# Designing an antibody Fv against ribosomal protein bL12

The target is large ribosomal subunit protein bL12 from Prochlorococcus marinus.

Target sequence: MSKKTDEILDSLKSLSLLEASELVKQIEEAFGVSAAASAGVVMAAPGAGGGASAAGEAAEEKTEFDVILESFDAAAKIKVLKEVRNATGLGLGEAKAMVEAAPKTIKEGASKEDAEALKKAIEAVGGKVTLK

Starting Fv, numbered sequentially along each chain: VH: DVQLQESGPSLVKPSQTLSLTCSVTGDSISSDLWSWIRKFPGNRLEYMGYVDPEGDTFYNPSLKSRISITRDTSKNQYYLDLNSVTTEDTATYYCANSGLEYWGQGTLVTVSA VL: DIVLTQSPATLSVTPGNSVSLSCRASQSVRNFLHWYQQKSHESPRLLIKYASERESGIPSRFRGRGRGTRFRLSINSVETEDFGMYFCQQSRSELQTFGGGTKLEIK

All structures and effects described here come from computation, with no experimental measurement.

## Candidate 1

What happens with light R92Y, replacing an arginine that forms a salt bridge with target Glu94?

Prediction: Binding is essentially unchanged, and the parent sequence stays. The tyrosine only grazes target Gly91 and Glu94, so this salt bridge appears dispensable.

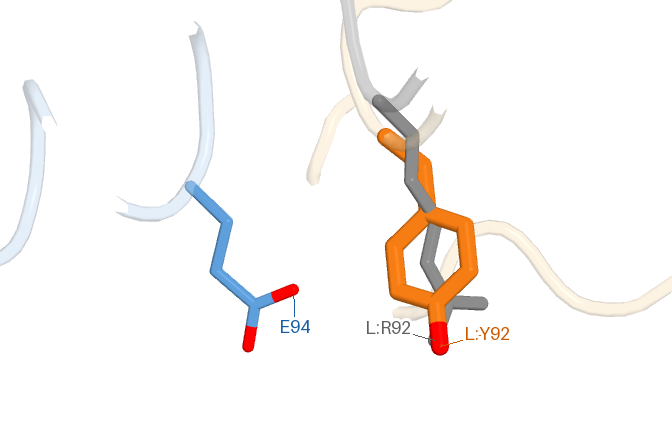
Light R92Y beside target Glu94, with the old side chain gray, the new one orange and the target blue. Only one of the repeated predictions is pictured each time, with dashes for its possible hydrogen bonds; the text counts only contacts that most of the models share.

## Candidate 2

Heavy Asp52 and Asp56 both form salt bridges with target Lys82. What does heavy D52W/D56E do?

Prediction: Binding is greatly improved, and this becomes the parent sequence. The pose shifts, with heavy Trp52 packing against target Ile78, Leu81, Lys82 and Leu92 while heavy Glu56 keeps the salt bridge. The large ring probably buries nonpolar surface that aspartate cannot cover, though this pairing does not separate the two replacements.

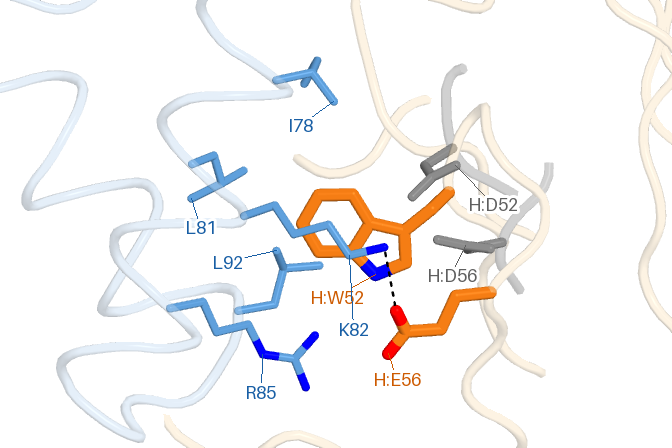
Heavy D52W/D56E with target Ile78, Leu81, Lys82, Arg85 and Leu92.

## Candidate 3

Heavy Trp52 lies on that nonpolar patch, and light Arg92 pairs with target Glu94. How does heavy W52D with light R92I fare?

Prediction: It is far inferior by the score and is dropped. Heavy Asp52 trades broad packing for a salt bridge with target Lys82, while light Ile92 touches target Glu94 without a charge pair. Since light Arg92 was replaceable earlier, losing the tryptophan is the likelier cause.

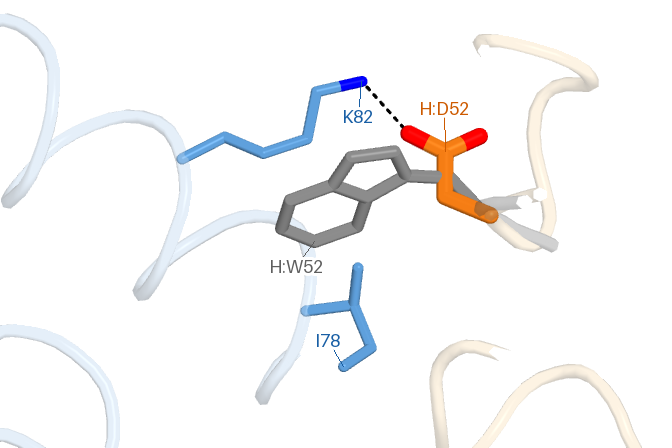
Heavy W52D with target Ile78 and Lys82, the old binder overlaid on the new pose.

## Candidate 4

What follows from heavy G99D, at a CDR-H3 glycine that just brushes target Lys96?

Prediction: The score hardly moves, leaving the parent sequence in place. Heavy Asp99 packs against target Lys96 and forms a salt bridge with it, but heavy Glu101 loses its own bridge to that lysine. The new acid also sits near target Glu100, so gains and costs may cancel.

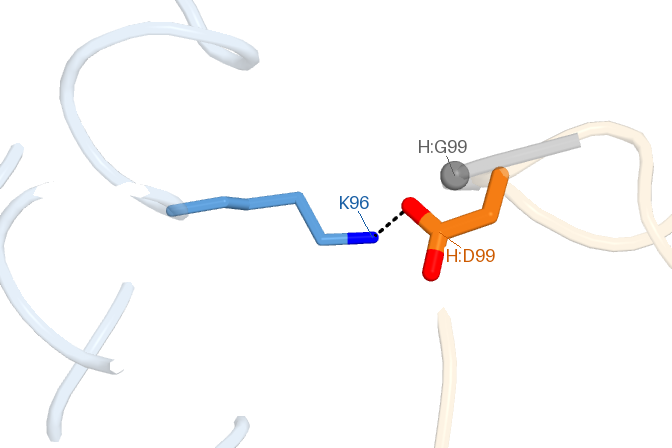
Heavy G99D beside target Lys96.

## Candidate 5

Heavy Tyr50 hydrogen-bonds to target Arg85 and, like neighbouring heavy Trp52, rests on target Leu92. What is the effect of heavy Y50V/W52Q?

Prediction: Binding is sharply reduced, and neither replacement is kept. Heavy Val50 scarcely reaches target Leu92, and heavy Gln52 packs on that residue alone. The pose shifts, breaking the salt bridges from heavy Glu54 and Glu56 to target Lys82. New contacts elsewhere apparently cannot make up for removing both aromatic rings.

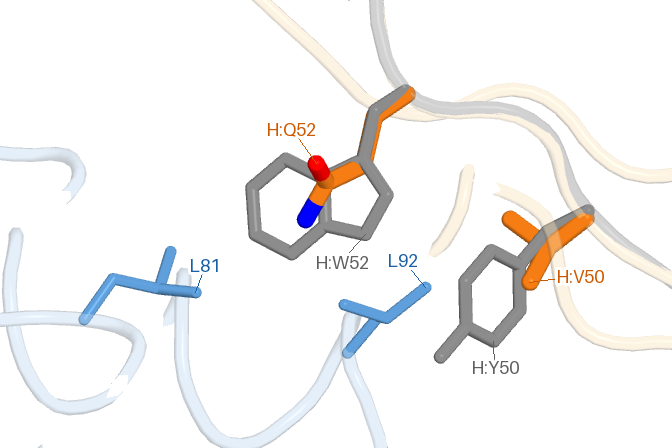
Heavy Y50V/W52Q with target Leu81 and Leu92, the old binder overlaid on the new pose.

## Candidate 6

Heavy Leu33 in CDR-H1 packs on target Leu92, whereas light Ser93 makes no lasting contact. What comes of heavy L33I with light S93G?

Prediction: Binding is improved, and both replacements enter the parent sequence. Heavy Ile33 reaches target Ile78 as well as Leu92, while light Gly93 still has no steady contact. Target Arg85 exchanges heavy Tyr50 and light Glu94 for heavy Trp52 and Glu56 as partners. A closer nonpolar fit is plausible, but neither replacement is tested alone.

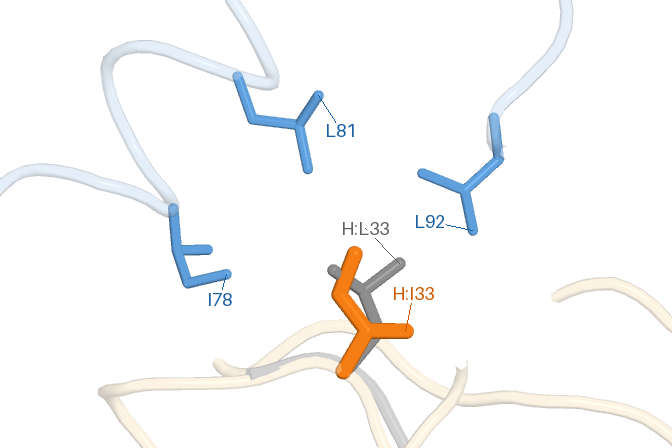
Heavy L33I with target Ile78, Leu81 and Leu92.

## Candidate 7

Heavy Pro53 rests on target Ile78, and heavy Glu101 pairs with target Lys96 while lying near target Glu100. How does heavy P53L/E101T compare?

Prediction: This candidate is inferior by the score and is set aside. Heavy Leu53 spreads over target Ile78, Lys79 and Lys82, but heavy Thr101 makes no steady contact, and heavy Trp52 leaves target Leu92. Either the lost salt bridge or a disturbed CDR-H2 loop could be responsible.

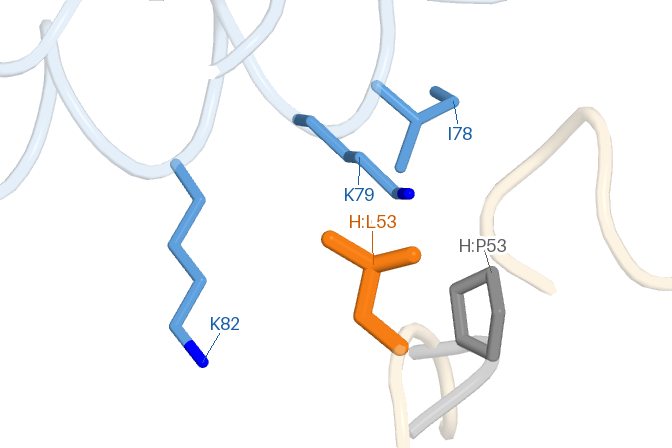
Heavy P53L with target Ile78, Lys79 and Lys82.

## Candidate 8

What does heavy E54D do to a residue that both packs against target Lys82 and forms a salt bridge with it?

Prediction: Binding is improved, so heavy Asp54 joins the parent sequence. The salt bridge survives, and heavy Glu101 no longer sits close to the like-charged target Glu100. The shorter acid may hold the lysine with less loss of flexibility, though the contacts do not settle the reason.

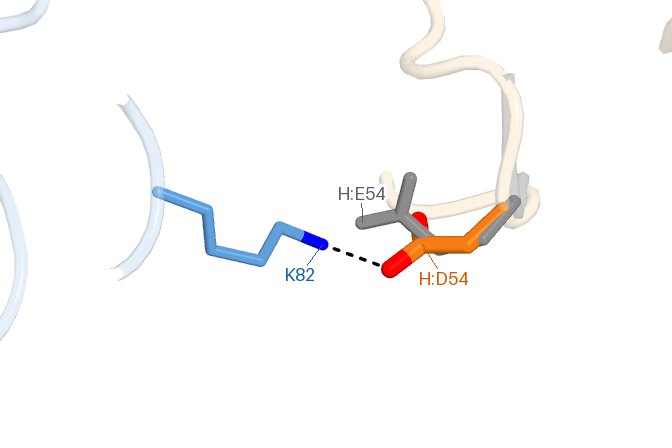
Heavy E54D beside target Lys82.

## Candidate 9

Heavy Tyr50 packs on target Leu92, and light Phe32 covers target Gly93, Glu94 and Ala97. What about heavy Y50F with light F32L?

Prediction: Reduced binding leaves the parent sequence as it is. Heavy Phe50 still meets target Leu92, but light Leu32 touches only target Glu94. Light Tyr50 gains a hydrogen bond to target Glu100, which heavy Glu101 again approaches. Lost coverage of the helix may be the cost, though the missing hydroxyl could also matter.

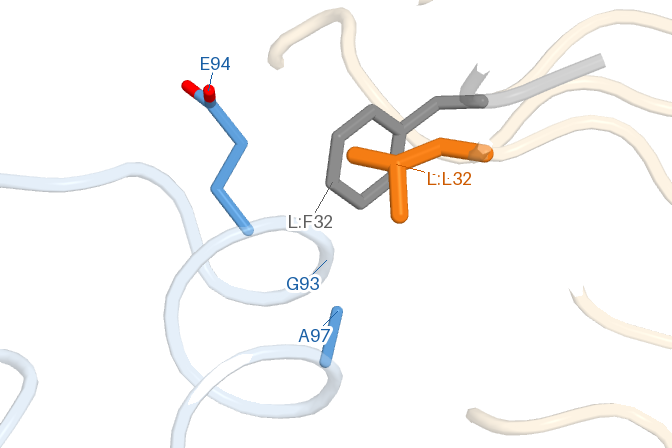
Light F32L with target Gly93, Glu94 and Ala97.

## Candidate 10

Heavy Trp52 now contacts target Ile78, Leu81, Lys82, Arg85 and Leu92. What does heavy W52D do by itself?

Prediction: Binding is greatly reduced, and the tryptophan stays. The pose shifts, heavy Asp52 pairs with target Lys82, and heavy Glu56 loses target Arg85, which returns to heavy Tyr50 and light Glu94. This isolated replacement suggests that the added polar contacts are a poor substitute for the ring's packing.

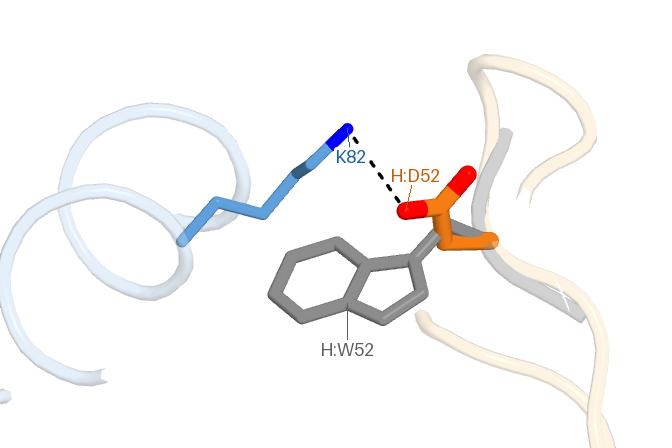
Heavy W52D with target Lys82, the old binder overlaid on the new pose.

## Candidate 11

Heavy Asp32 grazes target Ile78, and light Glu94 grazes target Gly91 and Leu92. What results from heavy D32N with light E94D?

Prediction: Binding is about unchanged, and the pair is not adopted. Heavy Asn32 remains peripheral, while light Asp94 hydrogen-bonds to the backbone of target Leu92. That bond may do little more than replace one to water.

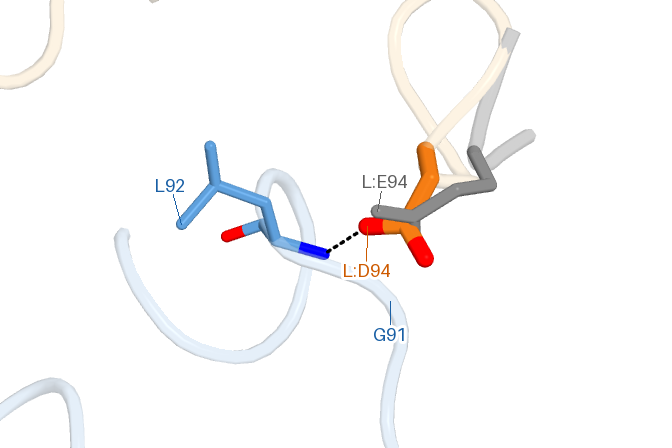
Light E94D with target Gly91 and Leu92.

## Candidate 12

Heavy Phe58 has no stable target contact, and light Glu94 has only glancing ones. How does heavy F58Y with light E94D perform?

Prediction: It is level with the parent sequence, which is retained. Heavy Tyr58 also makes no steady contact, and the bond from light Asp94 to the target Leu92 backbone recurs, again without evident benefit.

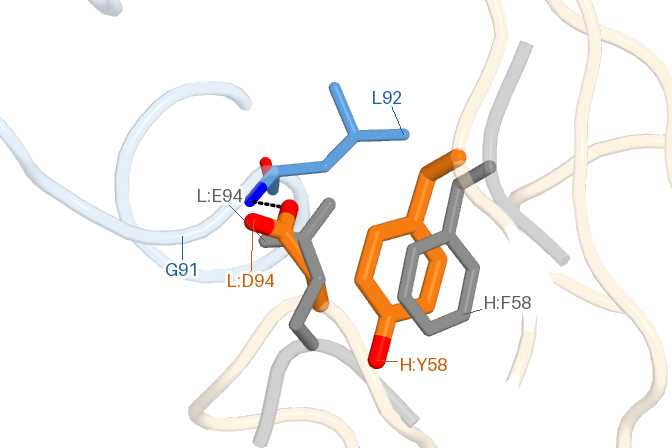
Light E94D and heavy F58Y with target Gly91 and Leu92.

## Candidate 13

Heavy Pro53 packs on target Ile78, and heavy Glu56 bridges target Lys82 and Arg85. What happens with heavy P53H/E56R?

Prediction: The result is far inferior by the score and is discarded. Heavy His53 only skims target Ile78 and Lys79, and heavy Arg56 brings a positive charge against target Lys82. Repulsion in place of attraction is a likely cause, perhaps compounded by losing the proline.

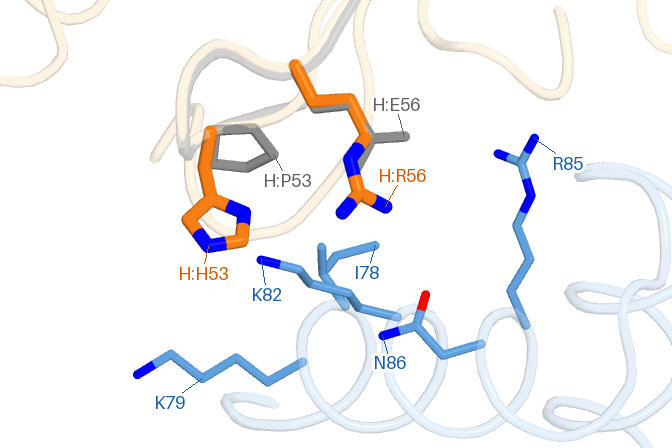
Heavy P53H/E56R with target Ile78, Lys79, Lys82, Arg85 and Asn86.

## Candidate 14

What is the effect of heavy D54F, replacing an acid paired with target Lys82?

Prediction: Binding is reduced, so the aspartate remains. Heavy Phe54 packs on target Ile78, Lys79 and Lys82 but forms no salt bridge. Beside these lysines, negative charge seems more valuable than extra nonpolar contact.

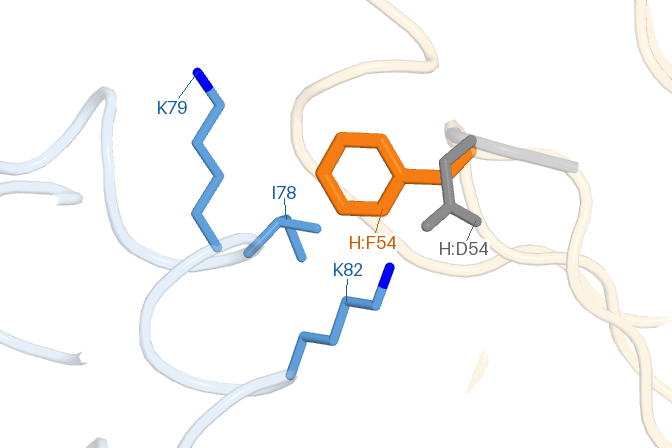
Heavy D54F with target Ile78, Lys79 and Lys82.

## Candidate 15

Heavy Asp54 pairs with target Lys82, and light Ser91 lightly touches target Gly93 and Glu94. What does heavy D54H with light S91E bring?

Prediction: The candidate is inferior by the score and is not kept. Light Glu91 packs on target Gly93 and gains a salt bridge with target Lys96. However, heavy His54 merely packs against target Lys82, and heavy Glu56 also loses its bridge there. Leaving that lysine unpaired probably outweighs the gain.

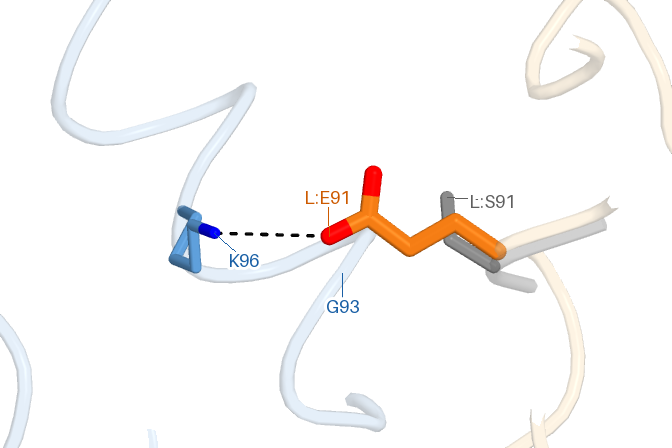
Light S91E with target Gly93 and Lys96.

## The final design

The best design is candidate 8, carrying heavy L33I/D52W/E54D/D56E and light S93G. Its predicted binding is greatly improved over the start, and its interface is modelled with confidence.

Final sequence: VH: DVQLQESGPSLVKPSQTLSLTCSVTGDSISSDIWSWIRKFPGNRLEYMGYVWPDGETFYNPSLKSRISITRDTSKNQYYLDLNSVTTEDTATYYCANSGLEYWGQGTLVTVSA VL: DIVLTQSPATLSVTPGNSVSLSCRASQSVRNFLHWYQQKSHESPRLLIKYASERESGIPSRFRGRGRGTRFRLSINSVETEDFGMYFCQQSRGELQTFGGGTKLEIK

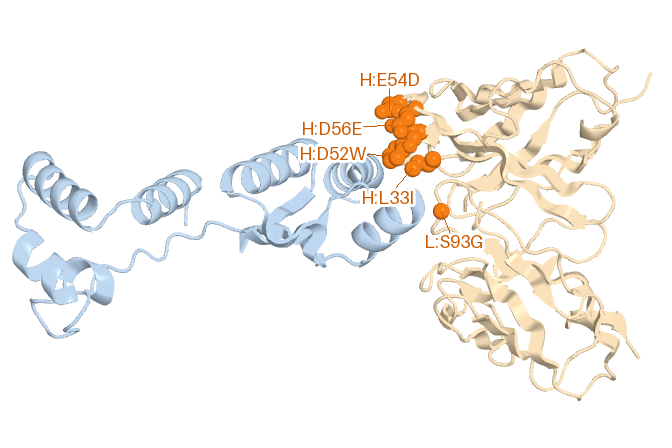
The final complex, with the target pale blue, the binder pale orange and side chains that differ from the start as orange spheres.

## What does this target want from a binder?

The predictions favor a large aromatic at heavy position 52, where tryptophan covers target Ile78, Leu81 and Leu92 and packs against Lys82 and Arg85. Heavy Ile33, Tyr50 and Pro53 complete this nonpolar core. Beside it they favor acids: a short aspartate at heavy 54 for target Lys82, and glutamate at heavy 56 for target Lys82 and Arg85.

On the target's neighbouring helix, the favored design keeps light Phe32 over Gly93, Glu94 and Ala97, light Tyr50 on Ala97, and heavy Glu101 paired with Lys96. Light Arg30 and Arg92 meet target Glu94, although light position 92 tolerates tyrosine. Support for the individual residues here is less direct.

The predictions disfavor shrinking heavy Trp52, removing the charge at heavy 54 and, from a paired replacement, placing a positive charge opposite target Lys82. Extra polar contacts from heavy position 99 or light position 94 bring no clear predicted gain.